# Reading the interface between a minibinder and a molybdenum cofactor biosynthesis protein

The target, a Collinsella molybdenum cofactor biosynthesis protein: MDIRIAIVTCSDTRDMAADEAGAALEELICAQGWTVASHEVVHDEVDEISAAIVRAADDNRSNIVITCGGTGLSLRDVTPEATRAVCDRDVPGIAEAMRAYSMTKTRRAMLSRAVCMQRGGTLVVNFPGSTKAACECWEGIADQFEHAVSMTSGAGH

The starting binder, 67 residues in three helices: GQGRRLRRYLRFFSLPTLERLLRRVERRYAARRASGADGEEFARRDEADRRLIEALRREIAERRAQQ

Modelled complex:
């Protein structure tokens, strides 16, 4: 099974060259033997983030879309809202597990507004924007990606 | 230049995670070499995996020495 993961970094201040978290995620994806389907950096605007998620899921045929950034309590943090705007079904267990794992590293994880949802057969998961926090989220839940993709492929009704 | 910066993220992972990642990259590296492929693409992937294996081994060894 070819696991194809897109990265959508949500930041008002960083461009592609400054996207350390996204670059680390690219290497982690490749280290698993998976494919980086696309990598975009967009501003913290609902319409831009939603459009990037749709491109990643629909045009780039990603199994998984990882967003990076925009999950905190700032009024500029709108990634969960942008995700909900273009996704169909909530996957609360992944978001819960991700926060629980991050809580073992920092109690600030309880302030995360991150969600995980499905758009059709594509899983969309919100990661925090710092490289450290994004790597910790990967450590906490990436081992479920192969099984999740297998379930959404329709192979095992 | 960007490769050094990318590898600094390894410090954020637990030792068990680094060990699992090392085994996965080592298996891929060995399988590619056993396939008999060659050429520029092979050389680039071979070098990339070799460098990642070295970085993982260094991080793991450092962690184990600190106990």
């Amino acid at each position: 099974m070819d696991i194809r993961i897109a990265i959508v970094t949500c930041s008002d201040t960083r461009d592609m060259a400054a996207d350390e978290a996204g670059a680390a995620l690219e290497e982690l994806i490749c280290a698993q033997g998976w494919t980086v389907a696309s990598h975009e950096v967009v501003h913290d605007e609902v319409d831009e983030i939603s459009a990037a998620i749709v491109r990643a899921a629909d045009d780039n045929r990603s199994n998984i879309v990882i967003t990076c950034g925009g999950t905190g309590l700032s009024l500029r943090d709108v990634t969960p809202e942008a995700t909900r705007a273009v996704c169909d079904r909530d996957v609360p267990g992944i978001a819960e597990a991700m926060r629980a794992y991050s809580m073992t590293k920092t109690r600030r994880a309880m302030l995360s507004r991150a969600v995980c949802m499905q758009r059709g057969g594509t899983l969309v998961v919100n990661f925090p924007g710092s490289t450290k926090a994004a790597c910790e989220c990967w450590e906490g839940i990436a081992d479920q990606f192969e099984h999740a993709v297998s379930m959404t492929s329709g192979a095992g009704h | 230049g960007q490769g050094r910066r990318l590898r600094r993220y390894l410090r954020f992972f637990s030792l068990p995670t680094l060990e699992r990642l090392l085994r996965r990259v080592e298996r891929r590296y060995a399988a590619r070499r056993a396939s008999g492929a060659d050429g520029e693409e092979f050389a680039r992937r071979d070098e990339a995996d070799r460098r990642l294996i070295e970085a993982l081994r260094r991080e793991i060894a450092e962690r184990r020495a600190q106990q």

The site lay mainly on two helical stretches of the target, Glu20 to Gln32 and Thr131 to Glu139, where glutamates border alanines and other uncharged residues. All structures and binding effects here came from computational prediction, not laboratory testing. Each trial mutated the best design so far, called the parent.

## The aromatic residues facing target Cys135

In trial 1, Phe12Gly sharply decreased the binder's predicted affinity. Phe12, on helix 1, had rested against target Thr131, Lys132 and Cys135; without it, no reliable bound structure emerged. Glycine probably both left that surface uncovered and loosened the helix.

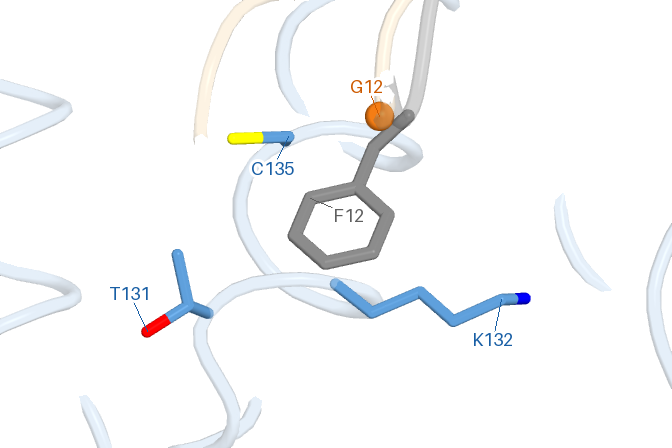
Phe12Gly laid onto the parent's pose near target Thr131, Lys132 and Cys135, with the old side chain gray, the new residue orange and the target blue. These views use one predicted model apiece and draw its polar contacts as dashes; the text follows the consensus of the predictions, so the two can differ.

Once Arg7Ala/Phe12Trp/Leu21Ser/Arg28Gln was adopted in trial 2, the binder was predicted to bind far more loosely. Its placement became uncertain. The mutations enlarged the ring at 12 and replaced Arg7, which had paired with target Glu27, along with Leu21 and Arg28, which had touched target Ala31. No single one could be blamed.

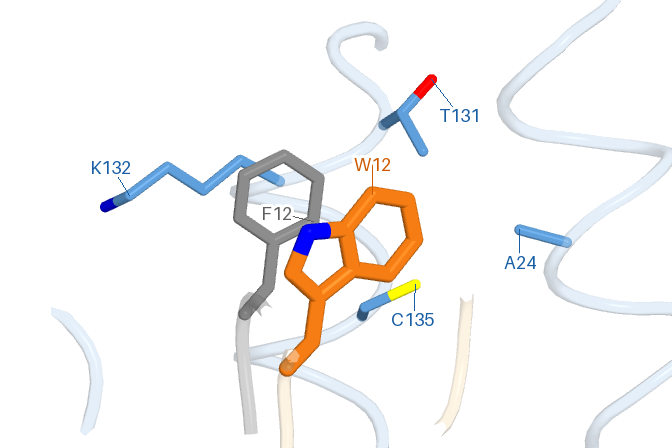
Phe12Trp beside target Ala24, Thr131, Lys132 and Cys135.

With Phe12Tyr/Arg24Gln/Ala48His/Leu52Ile in trial 3, computed binding came out stronger, and this variant became the parent. Tyr12 and Ile52 kept their predecessors' partners, while Gln24 gave up a salt bridge to target Glu146 and hydrogen bonds to Gln32. On helix 3, His48 reached target Cys30 and hydrogen-bonded to its backbone, which alanine could not do. The credit could not be divided among them.

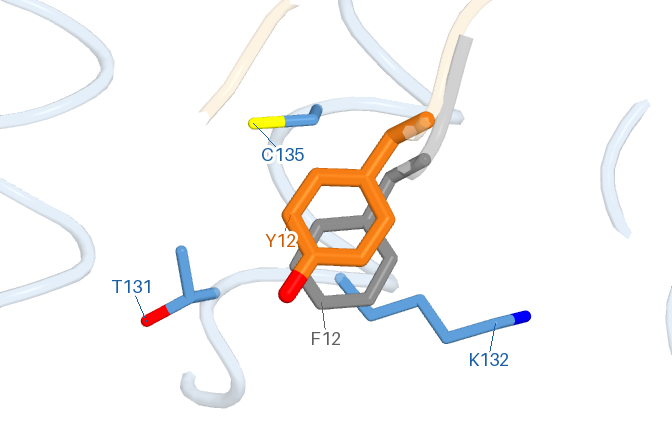
Phe12Tyr beside target Thr131, Lys132 and Cys135.

Within the binder, trial 4's Phe13Leu greatly increased predicted affinity, and it was carried forward. In the loop after helix 1, Phe13 had touched target Leu28, Cys135, Trp138 and Glu139; leucine touched only Cys135. However, binder Tyr9 gained a hydrogen bond to target Glu20 and contact with Ala23. The smaller side chain may have let helix 1 settle into a better position.

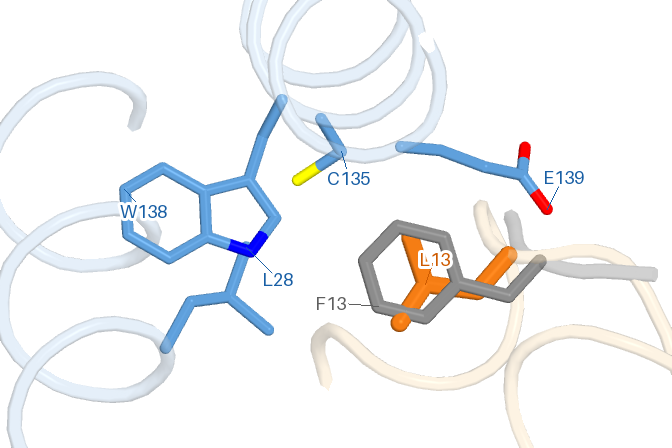
Phe13Leu with target Leu28, Cys135, Trp138 and Glu139.

## The scaffold and the edges of the site

Once Ala55Gly was introduced in trial 5, modelled binding was much looser. Neither residue had a lasting target contact, yet binder Tyr9 lost its hydrogen bond to target Glu20. Glycine may have destabilized helix 3 and, through it, the binding face.

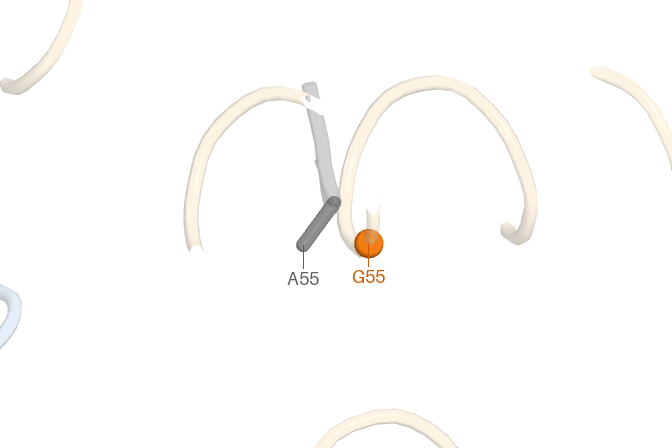
Ala55Gly, with no target residue close enough to draw.

With Gly1Arg/Gln2Glu/Arg8Lys/Ser14Lys in trial 6, predicted binding came out about equal to the parent's, so the parent stayed. The first two positions made no stable contact, and Lys8 preserved Arg8's salt bridge to target Glu20. Lys14 lost serine's side-chain hydrogen bond to target Glu139 but kept the backbone one and lay against Glu139 and Tyr101, perhaps compensating.

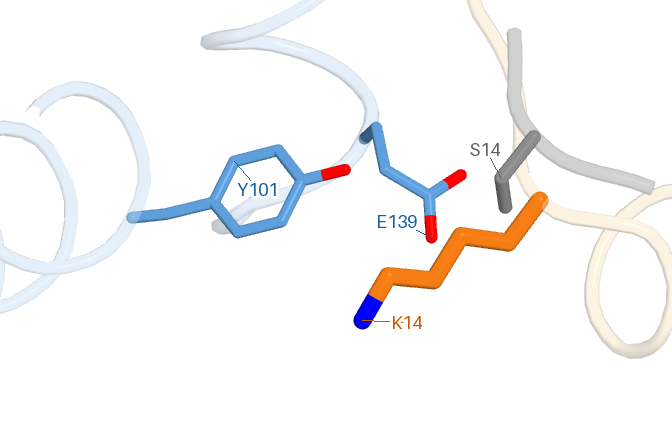
Ser14Lys beside target Tyr101 and Glu139.

Trial 7's Asp38Thr left predicted affinity essentially unaltered and was not kept. This binder loop position engaged the target neither before nor after, so its charge apparently mattered little.

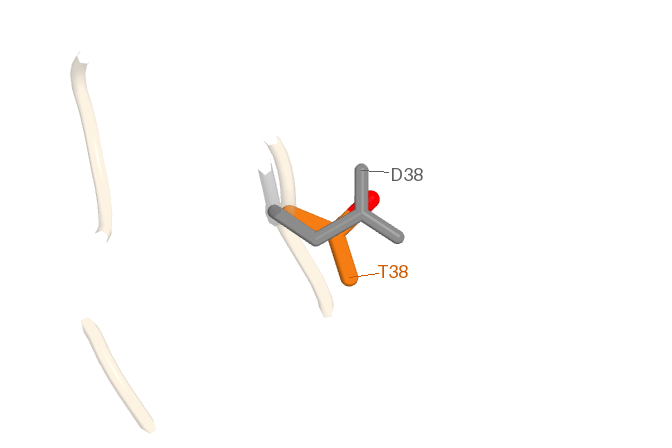
Asp38Thr, with no target residue within drawing range.

## The binder's first two helices and their connecting loop

Once Ser14Thr was made in trial 8, the binder was expected to bind far more loosely. Threonine retained both the backbone and side-chain hydrogen bonds to target Glu139, but helix 1 rearranged its contacts: Arg5 and Leu6 left target Glu27, and Tyr9 lost its bond to Glu20. Since the long lysine had been tolerated, branching next to the backbone seemed a likelier problem than size.

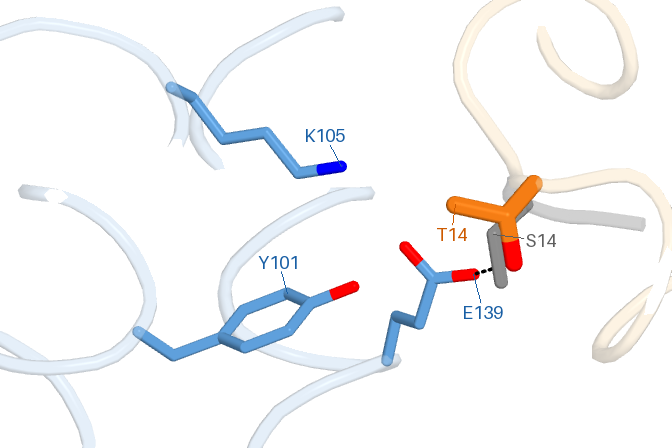
Ser14Thr with target Tyr101, Lys105 and Glu139.

With Gly1Gln/Arg5Ala/Leu6Lys/Tyr12Phe in trial 9, computed binding came out weaker. Gln1 stayed clear of the target, Ala5 lost target Glu27, and Phe12 no longer reached Cys135. Lys6 formed a salt bridge with Glu27 but gave up leucine's contact with Ala31, while binder Tyr9 lost Glu20, Ala23 and Thr131. The added charge pairing evidently did not cover these losses.

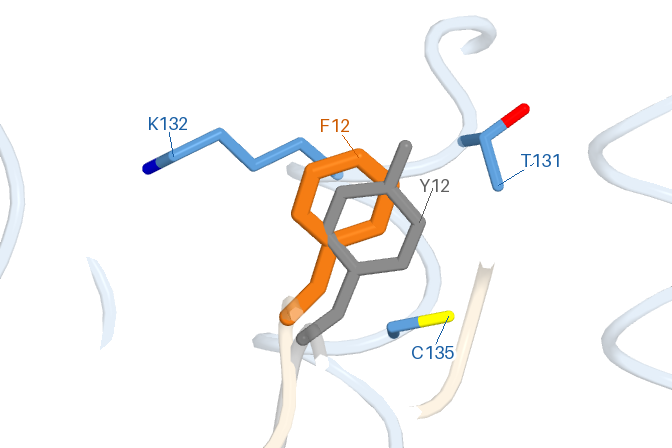
Tyr12Phe beside target Thr131, Lys132 and Cys135.

In trial 10, Ser35Ala made no appreciable difference to predicted affinity, and the parent was retained. Both residues sat on helix 2 without engaging the target, so the hydroxyl had no interface role to lose.

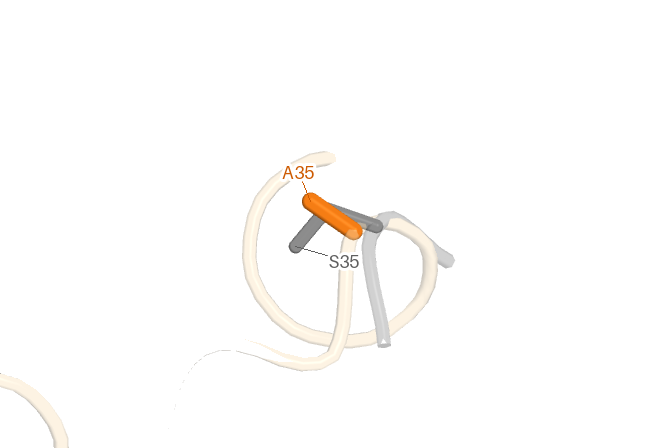
Ser35Ala, with no target residue near enough to show.

Once Leu21Lys was adopted for trial 11, modelled binding was far looser. Leu21, on helix 2, had covered target Ala31, and the variant could not be placed reliably. An alanine methyl offers nothing to a charged amine, so burying lysine there was probably costly.

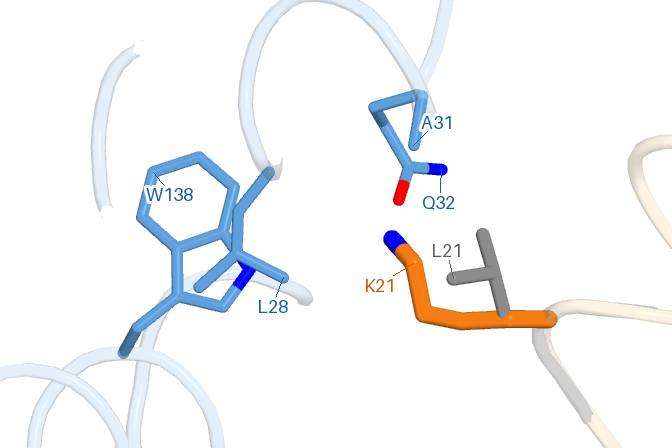
Leu21Lys laid onto the parent's pose near target Leu28, Ala31, Gln32 and Trp138.

With Gly1Leu/Tyr9Ile/Leu21Ala/Arg28Glu in trial 12, predicted binding came out much weaker. No trustworthy complex emerged. Gly1 had been free, but Tyr9 had spanned target Glu20, Ala23, Ala24, Glu27 and Thr131, and isoleucine lacks its reach and hydroxyl. Ala21 offered less cover for target Ala31, and Glu28 could not donate arginine's hydrogen bonds to the backbone of Ala31 and Gln32. Any of these could have contributed.

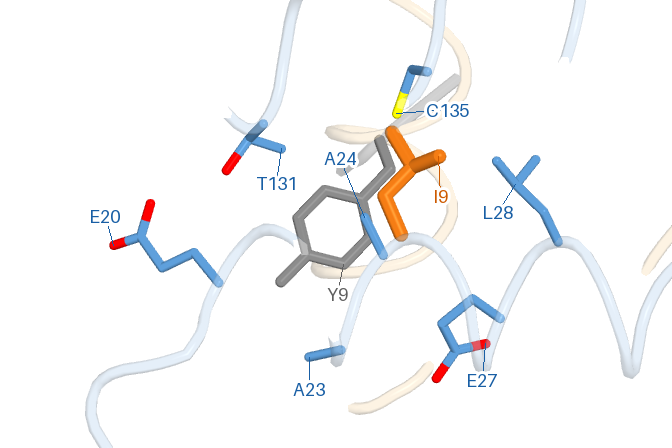
Tyr9Ile with target Glu20, Ala23, Ala24, Glu27, Leu28, Thr131 and Cys135.

Within helix 1, trial 13's Leu6Ser greatly decreased predicted affinity. Leucine had lain against target Glu27 and Ala31, whereas serine held neither. Binder Arg5 also left Glu27, and Tyr9 traded Glu20 and Ala23 for Leu28 and Cys135. Leucine's nonpolar bulk probably helped keep the helix in position.

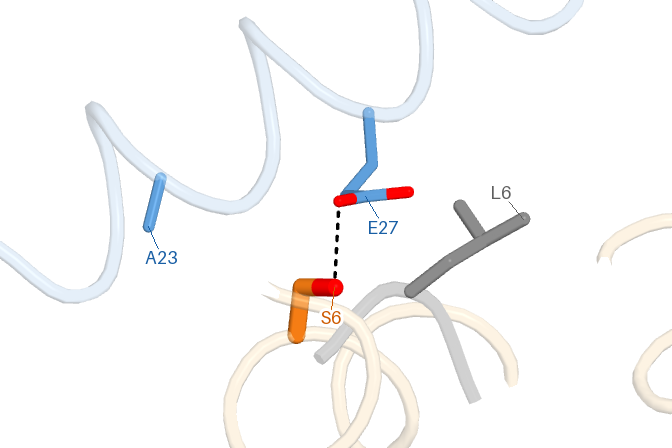
Leu6Ser near target Ala23 and Glu27, with the parent laid onto the new pose.

Once Gln2Phe/Ser14Val/Thr17Ser/Asp38Ser was introduced in trial 14, the binder was predicted to hold the target far more loosely. Phe2 gained packing against target Glu27 and Cys30, and Ser38 remained out of contact. Val14 lost both of serine's hydrogen bonds to target Glu139, while Ser17 kept threonine's bond to that residue but not its packing. Binder Tyr9 again lost its bond to Glu20.

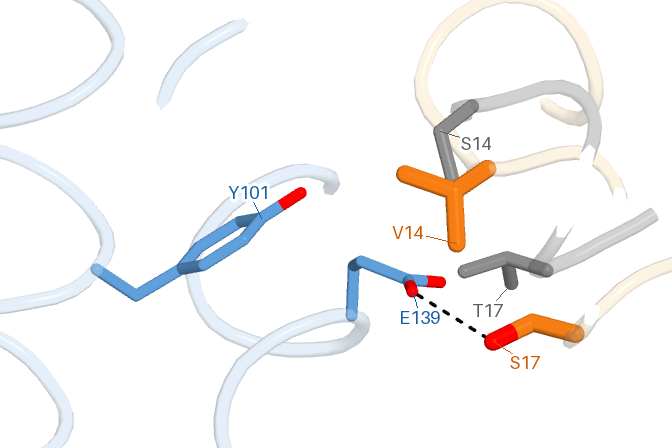
Ser14Val and Thr17Ser beside target Tyr101 and Glu139.

With Gly1Ser/Ser14Val/Thr17Ser/Arg33Gln in trial 15, computed binding came out far weaker than the parent's. Positions 1 and 33 stayed off the target. This time Val14 kept the backbone bond to target Glu139 and Ser17 kept its contacts, but the hydroxyl at 14 and Tyr9's bond to target Glu20 were gone. Valine branches like threonine, making it a plausible culprit, though it was never tested apart from Thr17Ser.

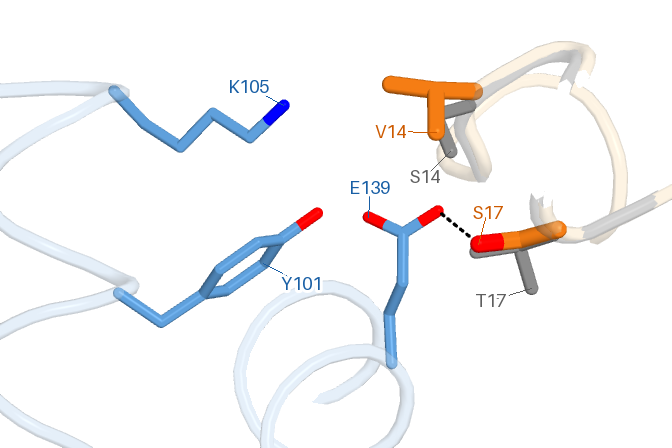
Ser14Val and Thr17Ser with target Tyr101, Lys105 and Glu139.

In trial 16, Leu6Asn/Tyr9Asn/Thr17Lys/Leu21Glu steeply decreased predicted affinity. The binder's position could no longer be established. Polar or charged groups replaced the side chains covering target Ala24, Glu27 and Ala31, and the Thr17 hydroxyl that had bonded to target Glu139 was removed. Lost nonpolar packing was a likely cause.

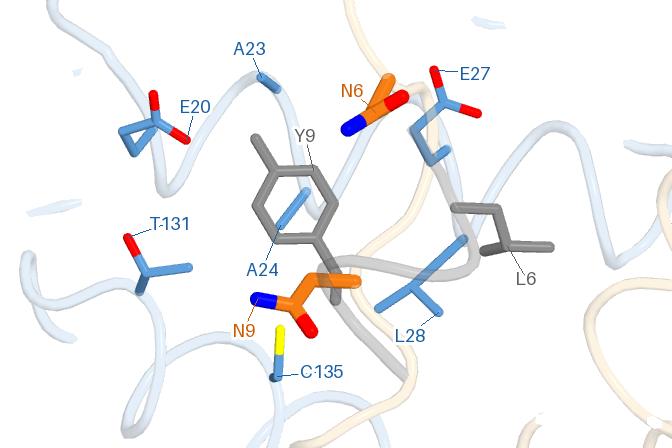
Tyr9Asn and Leu6Asn laid onto the parent's pose near target Glu20, Ala23, Ala24, Glu27, Leu28, Thr131 and Cys135.

Once Leu6Thr/Leu13Gln/Ser14Pro/Val25Ala was adopted for trial 17, modelled binding was much looser. No dependable bound arrangement was found. Val25 had only grazed target Ala31, but the two leucines had covered Glu27, Ala31 and Cys135. Proline also lacks the backbone NH and hydroxyl with which Ser14 could bond to target Glu139. Their separate effects remained unresolved.

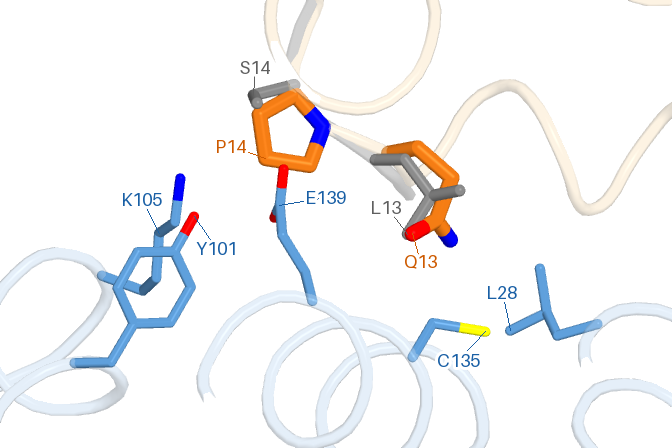
Leu13Gln and Ser14Pro laid onto the parent's pose near target Leu28, Tyr101, Lys105, Cys135 and Glu139.

## Helix 3 and target Cys30

With His48Arg in trial 18, predicted binding came out about equal to the parent's, which was kept. Arginine lost histidine's packing and hydrogen bond at target Cys30. That contact therefore seemed dispensable, and was a doubtful explanation for trial 3's gain.

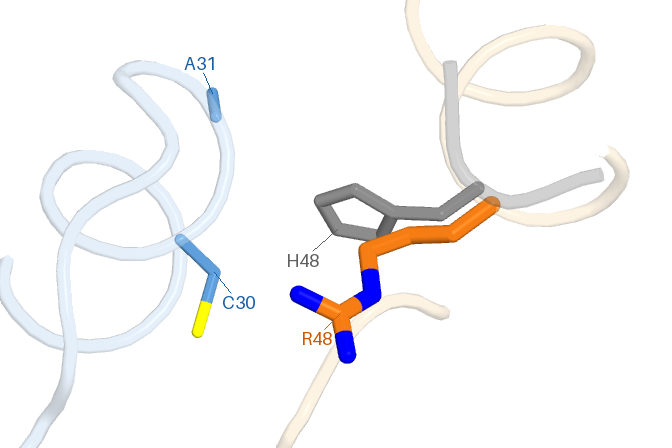
His48Arg beside target Cys30 and Ala31.

## The whole interface

The best design came from trial 4 and carried Phe12Tyr/Phe13Leu/Arg24Gln/Ala48His/Leu52Ile. Its interface was confidently modelled, and its predicted binding far exceeded the starting binder's.

Its sequence: GQGRRLRRYLRYLSLPTLERLLRQVERRYAARRASGADGEEFARRDEHDRRIIEALRREIAERRAQQ

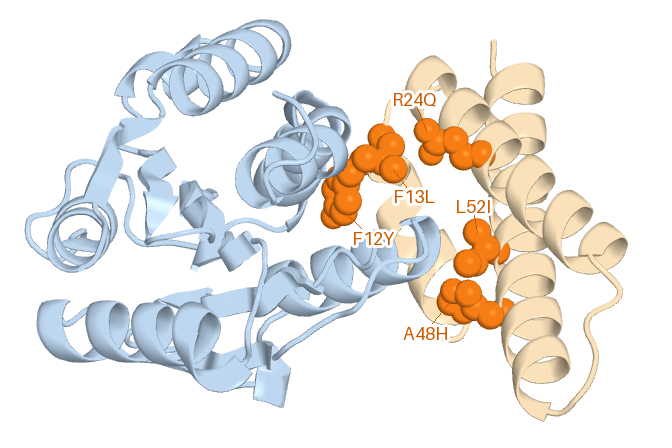
The final complex, with the target pale blue, the binder pale orange and side chains that differ from the start as orange spheres.

The predictions favored nonpolar cover for target Ala31, supplied by binder Leu6 and Leu21 alongside Ile52. Against target Thr131, Lys132 and Cys135, they favored an aromatic residue at 12, with leucine rather than phenylalanine at 13. At target Glu139, they favored Ser14 and Thr17 as hydrogen-bond donors, although Lys14 was tolerated in combination.

The favored arrangement also laid binder Tyr9 across target Ala23, Ala24 and Glu27, hydrogen-bonded to Glu20 beside a salt bridge from a basic residue at 8. Every variant seen to lose that hydrogen bond had weaker predicted binding, though the bond may simply have marked a well-seated helix.

The predictions disfavored glycine at 12 or 55, a small polar residue at 6, a charge at 21 and, probably, any side chain branching next to the backbone at 14. They were largely indifferent to the substitutions tested alone at 35, 38 and 48.